# Reviewing a minibinder against a Mucorales cyclin-domain protein

A helical tyrosine marked this site on a cyclin-domain-containing protein from Mucorales, meeting an aspartate and aromatic rings of the starting 67-residue minibinder. All structures and binding changes here were computed, not measured.

Target sequence: LNIATFPVPRLLKLVANILTSICRSNDRIPCTPMSVFHSRAVPHIQIADYMTRILKFTPYSNEVLLCMLIYFDRIADSKTNAITLNSLNIHRFIITSIVIATKSTSDIYYRNSRYAKVGGITLQELYHLELEFLKLCDFRVHVPLEQLQHYADQV

Starting binder sequence: SRRRLRRLLRRILDDFEEYFEAARAGRVSADDYYSDDDEVFGSGRARVSFEEIEAQYEEIRARLDAL

In silico complex, binder last:
């Protein structure tokens, strides 16, 4: 998959299908006490529609989508602070990962007030989610090109 | 790399600083930007206090300064 030229909406659908499958599998696992990413109820908007909404109003690149998968794998596989991704937390993880990846990798990014509005959360909540996401990643946000290409090849 | 992390943290802090400036000027009251479209989440979590936001800012700033 050519990261620079592949249509973003097509990669979005592939990533959304992966995340939907992960959540369906993990929804069967009893959850321990909730992180800040946890919702009280499963949001009505489907993952693909949520990601499409964010793409429309705060556009992002294929690199951001691939970073999202990589960050989620790191968080799920963490030996100290692993969090199981499921239908109750995936939406907050999605918006937060897009914000972090975009601010880390892109020349163009938006104010948190805009991301919060598009993501359906308060601005204060988004500030909190940014910090907590960084802590889950141990402030390691860099993704080498080789890892990006490896994930692109597997999608 | 350290350069990418520095860029990210600076961009996050810039956003906090704009928020604080707006709050001091009276342009923002405990900024609650719920979408009018409750389709995504609806009302959910207790709001984060301004004091908690300041603590978050200081934590991120300290991390940036240590780079």
């Amino acid at each position: 998959l050519n990261i620079a030229t592949f249509p973003v909406p097509r990669l979005l659908k592939l990533v959304a299908n992966i995340l939907t499958s992960i959540c369906r599998s993990n929804d069967r696992i009893p959850c321990t006490p909730m992180s800040v990413f946890h919702s009280r109820a499963v949001p009505h908007i489907q993952i693909a529609d949520y990601m499409t909404r964010i793409l429309k109003f705060t556009p992002y690149s294929n690199e951001v989508l691939l970073c999202m998968l990589i960050y989620f794998d790191r968080i799920a596989d963490s030996k100290t602070n692993a969090i199981t991704l499921n239908s109750l937390n995936i939406h907050r993880f999605i918006i937060t990962s897009i914000v972090i990846a975009t601010k880390s990798t892109s020349d163009i990014y938006y104010r948190n007030s805009r991301y919060a509005k598009v993501g359906g959360i308060t601005l204060q909540e988004l500030y909190h989610l940014e910090l907590e996401f960084l802590k889950l990643c141990d402030f390691r946000v860099h993704v080498p090109l080789e890892q990006l290409q490896h994930y692109a090849d597997q999608v | 790399s350290r350069r990418r992390l520095r860029r990210l943290l600076r961009r996050i802090l810039d956003d906090f600083e704009e928020y604080f400036e707006a709050a001091r000027a009276g342009r923002v009251s405990a900024d609650d930007y719920y979408s009018d479209d409750d389709e995504v989440f609806g009302s959910g979590r207790a709001r984060v206090s301004f004091e908690e936001i300041e603590a978050q800012y200081e934590e991120i700033r300290a991390r940036l300064d240590a780079l």

The binder's first helix ran past that tyrosine, target Y127, and a long loop led to its second helix. Below, substituted residues belong to the binder, and the partners they contact belong to the target.

## D15S, D31I and G44Q

D15, in helix 1, hydrogen-bonded to Y127 and the N112 backbone. In the loop, D31 had no steady partner and G44 grazed R40. Together, the substitutions appeared to impair predicted binding. S15 reached K103 but lost N112, possibly outweighing the new bonds from Q44 to the R40 and A41 backbone.

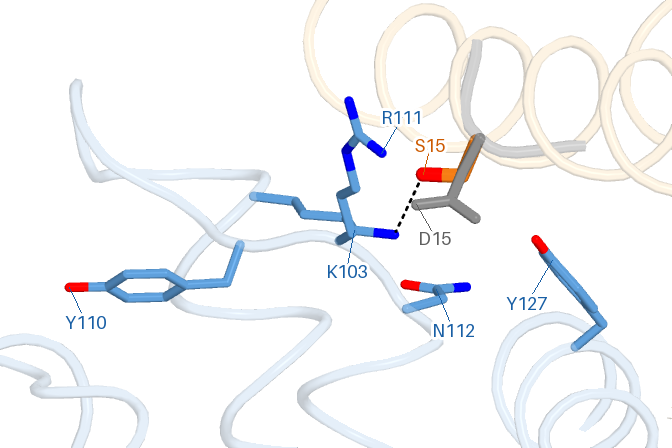
D15S beside target K103, N112 and Y127, with the old side chain gray, the new one orange and target residues blue. These views use one predicted model apiece and draw its polar contacts as dashes; the text counts only contacts that most of the models share.

## R4N and D31M

R4, early in helix 1, packed against and hydrogen-bonded to H142, while D31 was unengaged. Set against the starting design, this mutant was indistinguishable in predicted binding. N4 kept the hydrogen bond and M31 found no partner, suggesting that arginine was dispensable here.

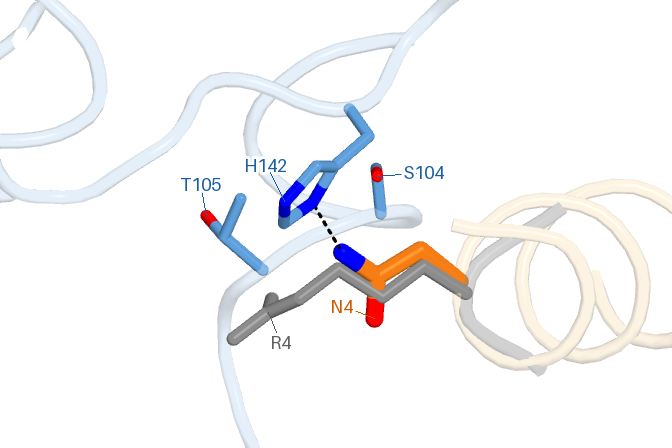
R4N near target S104, T105 and H142.

## R11E, Y34I and F41Q

R11, in helix 1, bonded to the K103 and S106 backbone. In the loop, Y34 touched T122 and F41 lay against P43, H91, R92, G120 and I121. The result was modelled as a looser binder, and its pose shifted. I34 kept T122, Q41 turned to R40, and E11 bonded to Y109 instead of the backbone. Glutamate cannot donate hydrogen bonds to carbonyls as arginine does, which may have contributed.

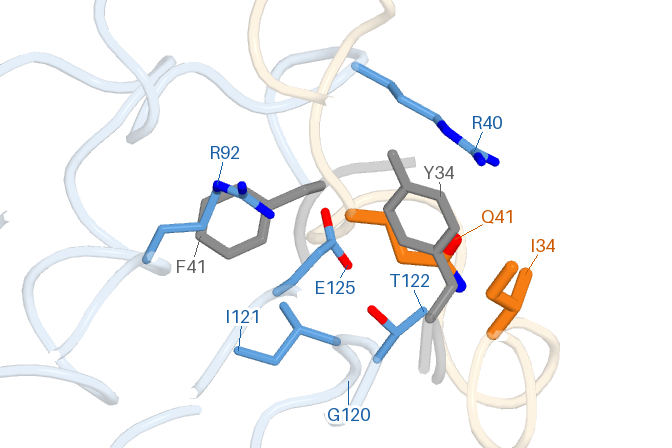
F41Q and Y34I near target R40, R92 and T122, with the old binder laid onto the new pose.

## A30F, F41R and R63Y

Loop residue A30 was unengaged, F41 occupied the same patch, and R63 in helix 2 rested on F139. The combination was predicted to be affinity-neutral. F30 found no partner, Y63 kept F139, and R41 formed a salt bridge with E125. Binder V40 took over contacts with P43 and H91, perhaps compensating for the missing ring.

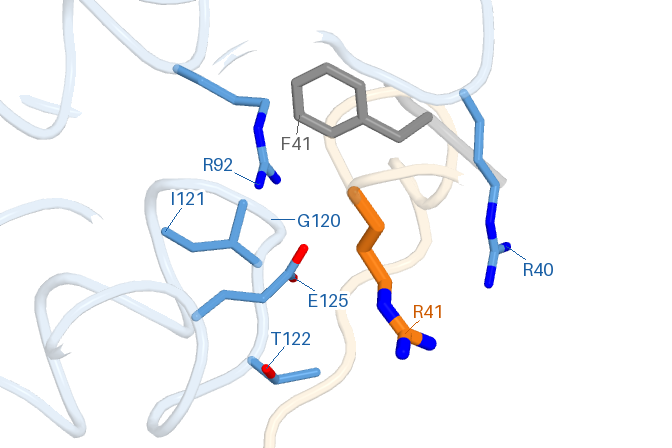
F41R near target R40, T122 and E125, with the old binder laid onto the new pose.

## L8F, E39D and Q56N

L8, in helix 1, nestled among I100, K103, S104 and V141. Loop residue E39 brushed H44 and I45, and Q56 in helix 2 bonded to the H128 backbone. These substitutions appeared to weaken computed binding. D39 lost contact, N56 moved toward E132 and K135, and F8 additionally reached L134. Binder R7 and R11 each lost backbone bonding, so the larger ring may have nudged their helix.

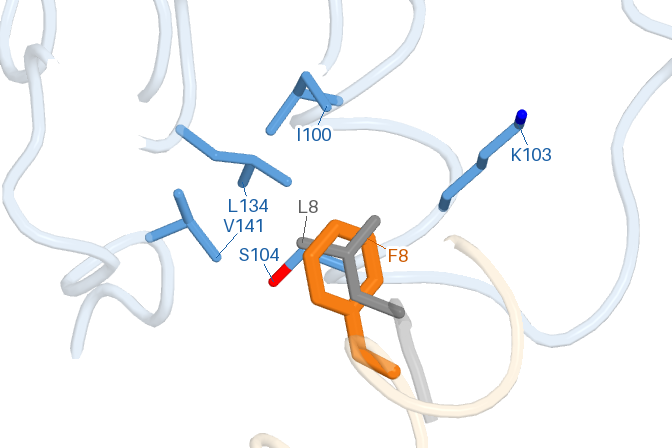
L8F among target I100, K103, S104, L134 and V141.

## R4L, R7H and F16I

Along helix 1, R4 met H142, R7 paired with D107 and bonded to the S104 and T105 backbone, and F16 packed against Y127. Predicted binding was far inferior to that of the current lead, still the starting design. L4 and I16 retained packing, but H7 had no steady contact. Losing a long, charged side chain beside D107 was a plausible cause, though not an isolated one.

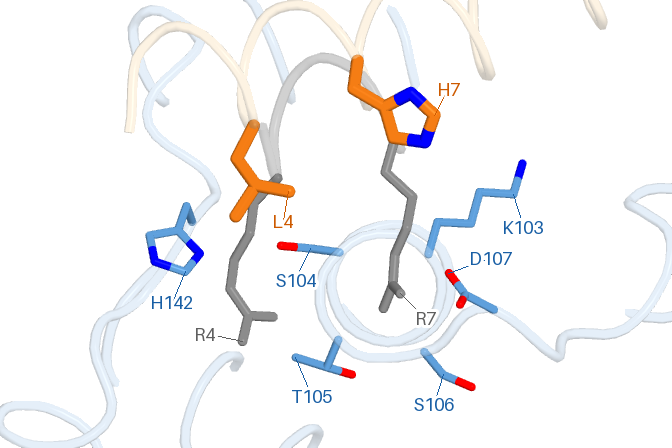
R4L and R7H near target S104, T105, D107 and H142.

## D31L, V40T and V48Q

In the loop, D31 was free, V40 touched I45, Y50 and G120, and V48 lay against Q124 and H128. This mutant was predicted to bind more tightly and became the current lead, carrying all three substitutions forward. L31 and T40 made only glancing contacts, whereas Q48 kept H128 and bonded to the Q124 backbone. That added polar contact may have helped.

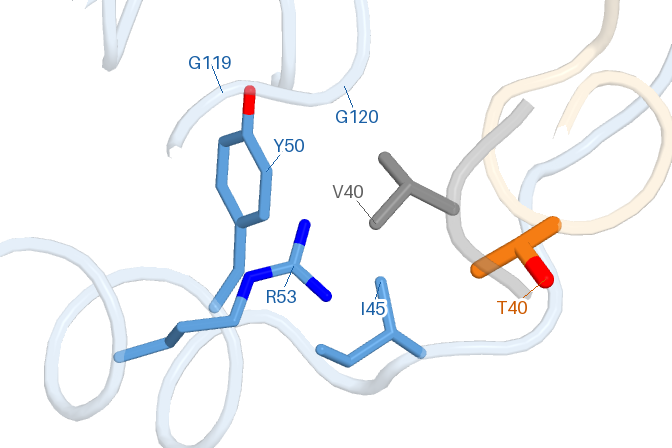
V40T near target I45, Y50 and G120.

## E18Q and F41Y

E18, in helix 1, formed a salt bridge with R111, and F41 now packed against I45, Y50, G119 and G120. The pair was affinity-neutral in the model. Q18 still hydrogen-bonded to R111 and Y41 only skimmed the surface, so neither the charge nor the ring packing seemed essential.

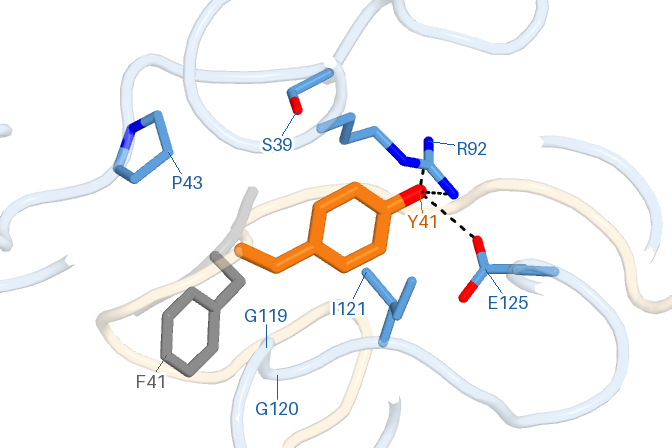
F41Y near target S39, P43 and G120.

## R4T, D15V and T40V

R4 engaged S104 and H142, D15 held N112 and Y127, and T40 scarcely met the target. The substitutions appeared to impair predicted binding severely, and no reliable pose emerged. Valine at 40 merely restored the starting residue, so suspicion fell on helix 1, where V15 could form no side-chain hydrogen bonds.

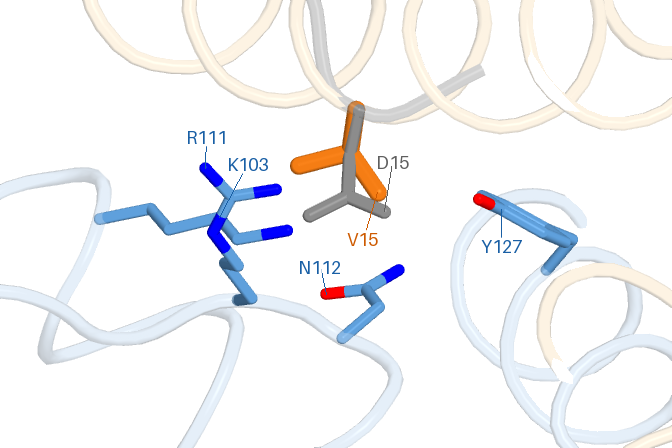
D15V near target K103, N112 and Y127.

## R11S, R45V and R47T

R11 bonded to the K103 and S106 backbone. In the loop, R45 bonded to the V36 and H38 backbone and R47 brushed Q124. Against the current lead, computed binding was much poorer. S11 merely touched Y109, V45 touched H38, and T47 had no partner. The shorter side chains probably could not replace the arginines' backbone bonds.

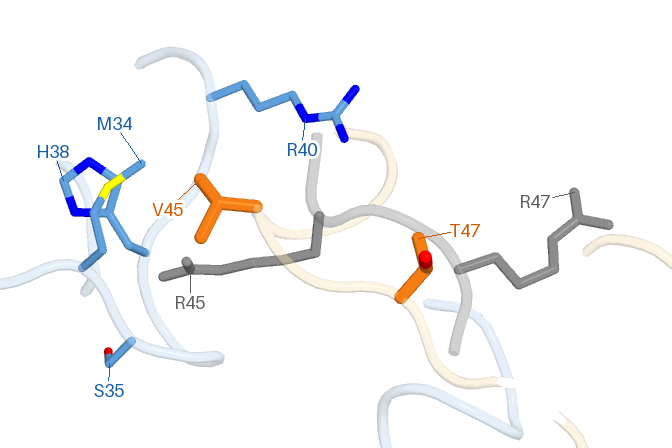
R45V and R47T near target S35, H38 and R40, with the old binder laid onto the new pose.

## R47I and R63P

R47 grazed Q124, and R63 rested on F139. The resulting binder was predicted to be looser than the current lead. Both contacts survived, although binder Y19 lost a hydrogen bond to Q124. Proline lacks a backbone NH and may have disturbed the end of helix 2.

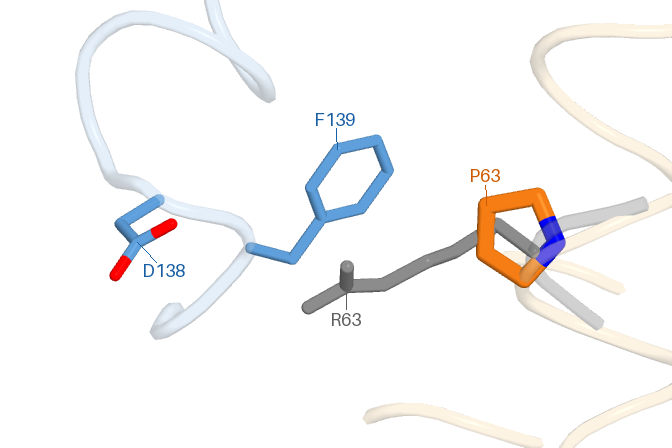
R63P beside target D138 and F139.

## L8M, R11K and D15E

L8 sat by I100 and V141, R11 bonded to the K103 and S106 backbone, and D15 held N112 and Y127. The combination sharply reduced predicted affinity and gave no trustworthy pose. Each substitution preserved chemical class, suggesting that this helix face depended on exact length and shape.

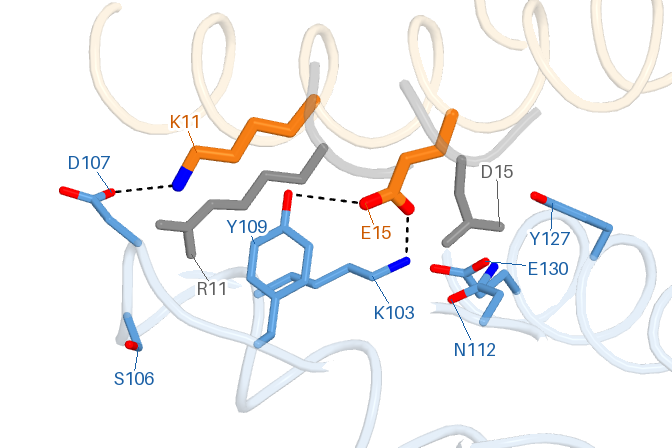
D15E and R11K near target K103, S106, N112 and Y127.

## E59D and R63L

In helix 2, E59 packed against L131 and paired with K135, while R63 touched F139. The pair appeared to impair modelled binding greatly. L63 kept F139, but D59 lost the salt bridge, probably for lack of reach. Binder Q48 also lost its bond to Q124.

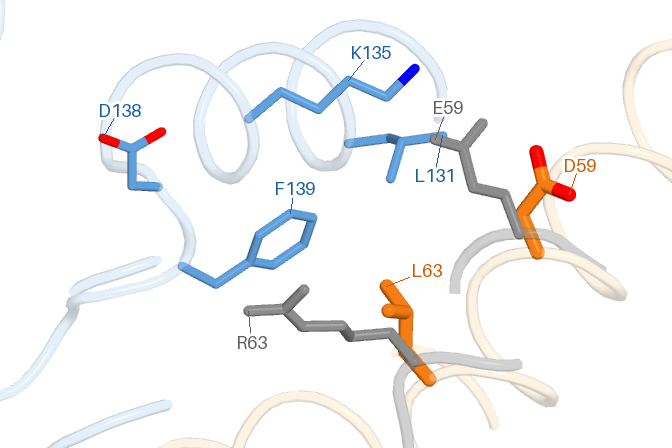
R63L and E59D near target L131, K135 and F139.

## F41D and A46R

F41 lay against I45, Y50, G119 and G120, and its loop neighbour A46 was unengaged. Predicted binding was superior, so this mutant became the current lead with both substitutions retained. The contacts did not explain the gain: R46 had no steady partner, and D41 sat near the like-charged E125.

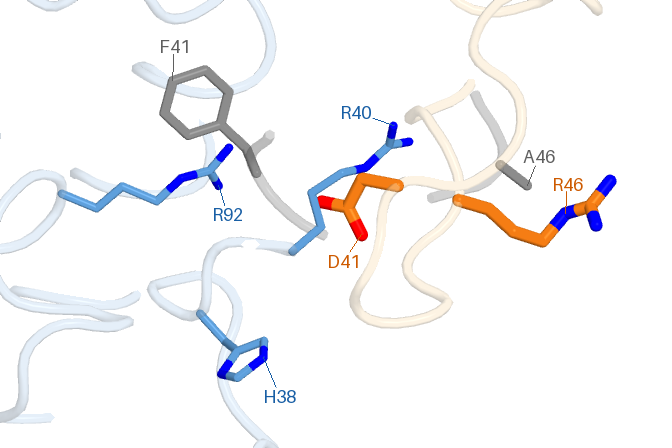
F41D and A46R near target H38, R40 and R92, with the old binder laid onto the new pose.

## D15E and S43I

D15 held N112 and Y127, and loop residue S43 skimmed R40. The mutant was modelled as a far looser binder, with a shifted pose. I43 only grazed R92, and E15 kept the N112 bond but lost the side-chain bond to Y127. Its extra methylene may have displaced the helix.

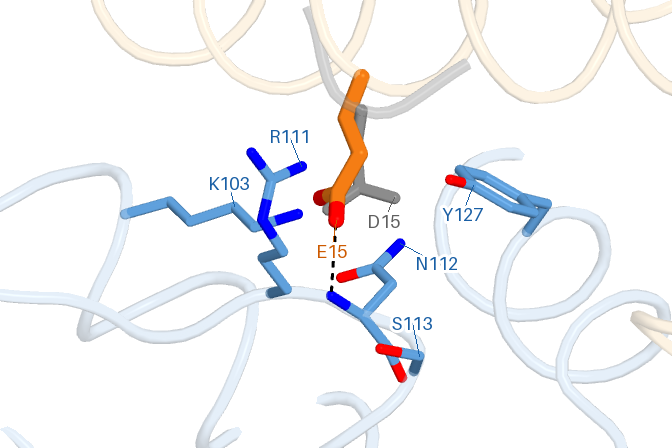
D15E near target R111, N112 and Y127.

## L5I, R7D and D15W

In helix 1, L5 touched F139, R7 engaged D107 and the S106 backbone, and D15 held N112 and Y127. Predicted affinity fell steeply, with no dependable pose. Repulsion between binder D7 and target D107, or tryptophan crowding a small polar site, could have been responsible.

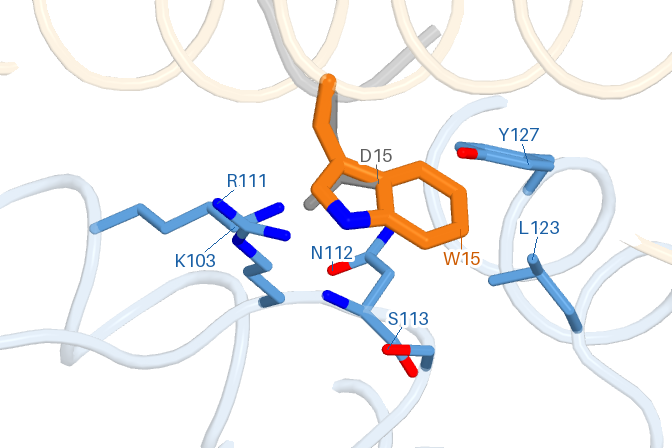
D15W near target K103, N112 and Y127, with the mutant laid onto the earlier design's pose.

## R4V, L31E and D37F

R4 engaged S104 and H142, while loop residues L31 and D37 had no steady partners. The substitutions appeared to leave predicted binding about the same and were not retained. V4 kept the packing without the hydrogen bond, E31 stayed free, and F37 reached Y50 and H91 with no evident net benefit.

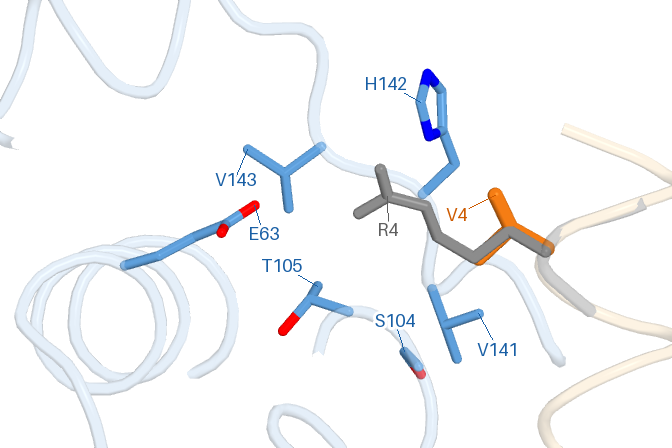
R4V near target S104 and H142.

## The resulting design

The best design carried D31L, V40T, F41D, A46R and V48Q, all in the loop. It was predicted to bind better than the start, with a confidently modelled interface.

Final binder sequence: SRRRLRRLLRRILDDFEEYFEAARAGRVSALDYYSDDDETDGSGRRRQSFEEIEAQYEEIRARLDAL

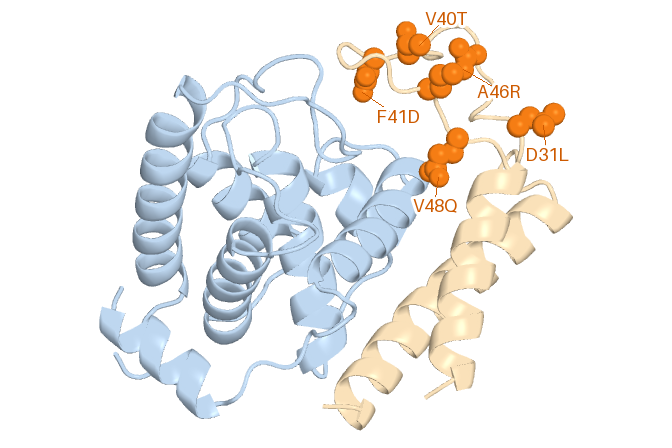
The final complex, with the target pale blue, the binder pale orange and side chains differing from the start as orange spheres.

## What this target wants

Because substitutions came in groups, preferences at single positions remained inferences. The predictions favored keeping helix 1's binding face: a short carboxylate at binder position 15 for target N112 and Y127, arginines at 7 and 11 for target D107 and the nearby backbone, and leucine at 8 for the pocket by target I100 and V141. Every mutant altering one of these positions fared worse.

They also favored binder E59 reaching target K135, binder Q48 bonding to the target Q124 backbone, and binder R45 beside target H38. Nonpolar packing on target L131 and F139 completed the interface. Binder positions 4, 18, 31 and 41 tolerated some variation. The predictions argued against resizing binder D15, shortening the salt-bridging side chains at 7 and 59, putting proline in helix 2, or assuming that extra hydrophobic contact in the loop would help.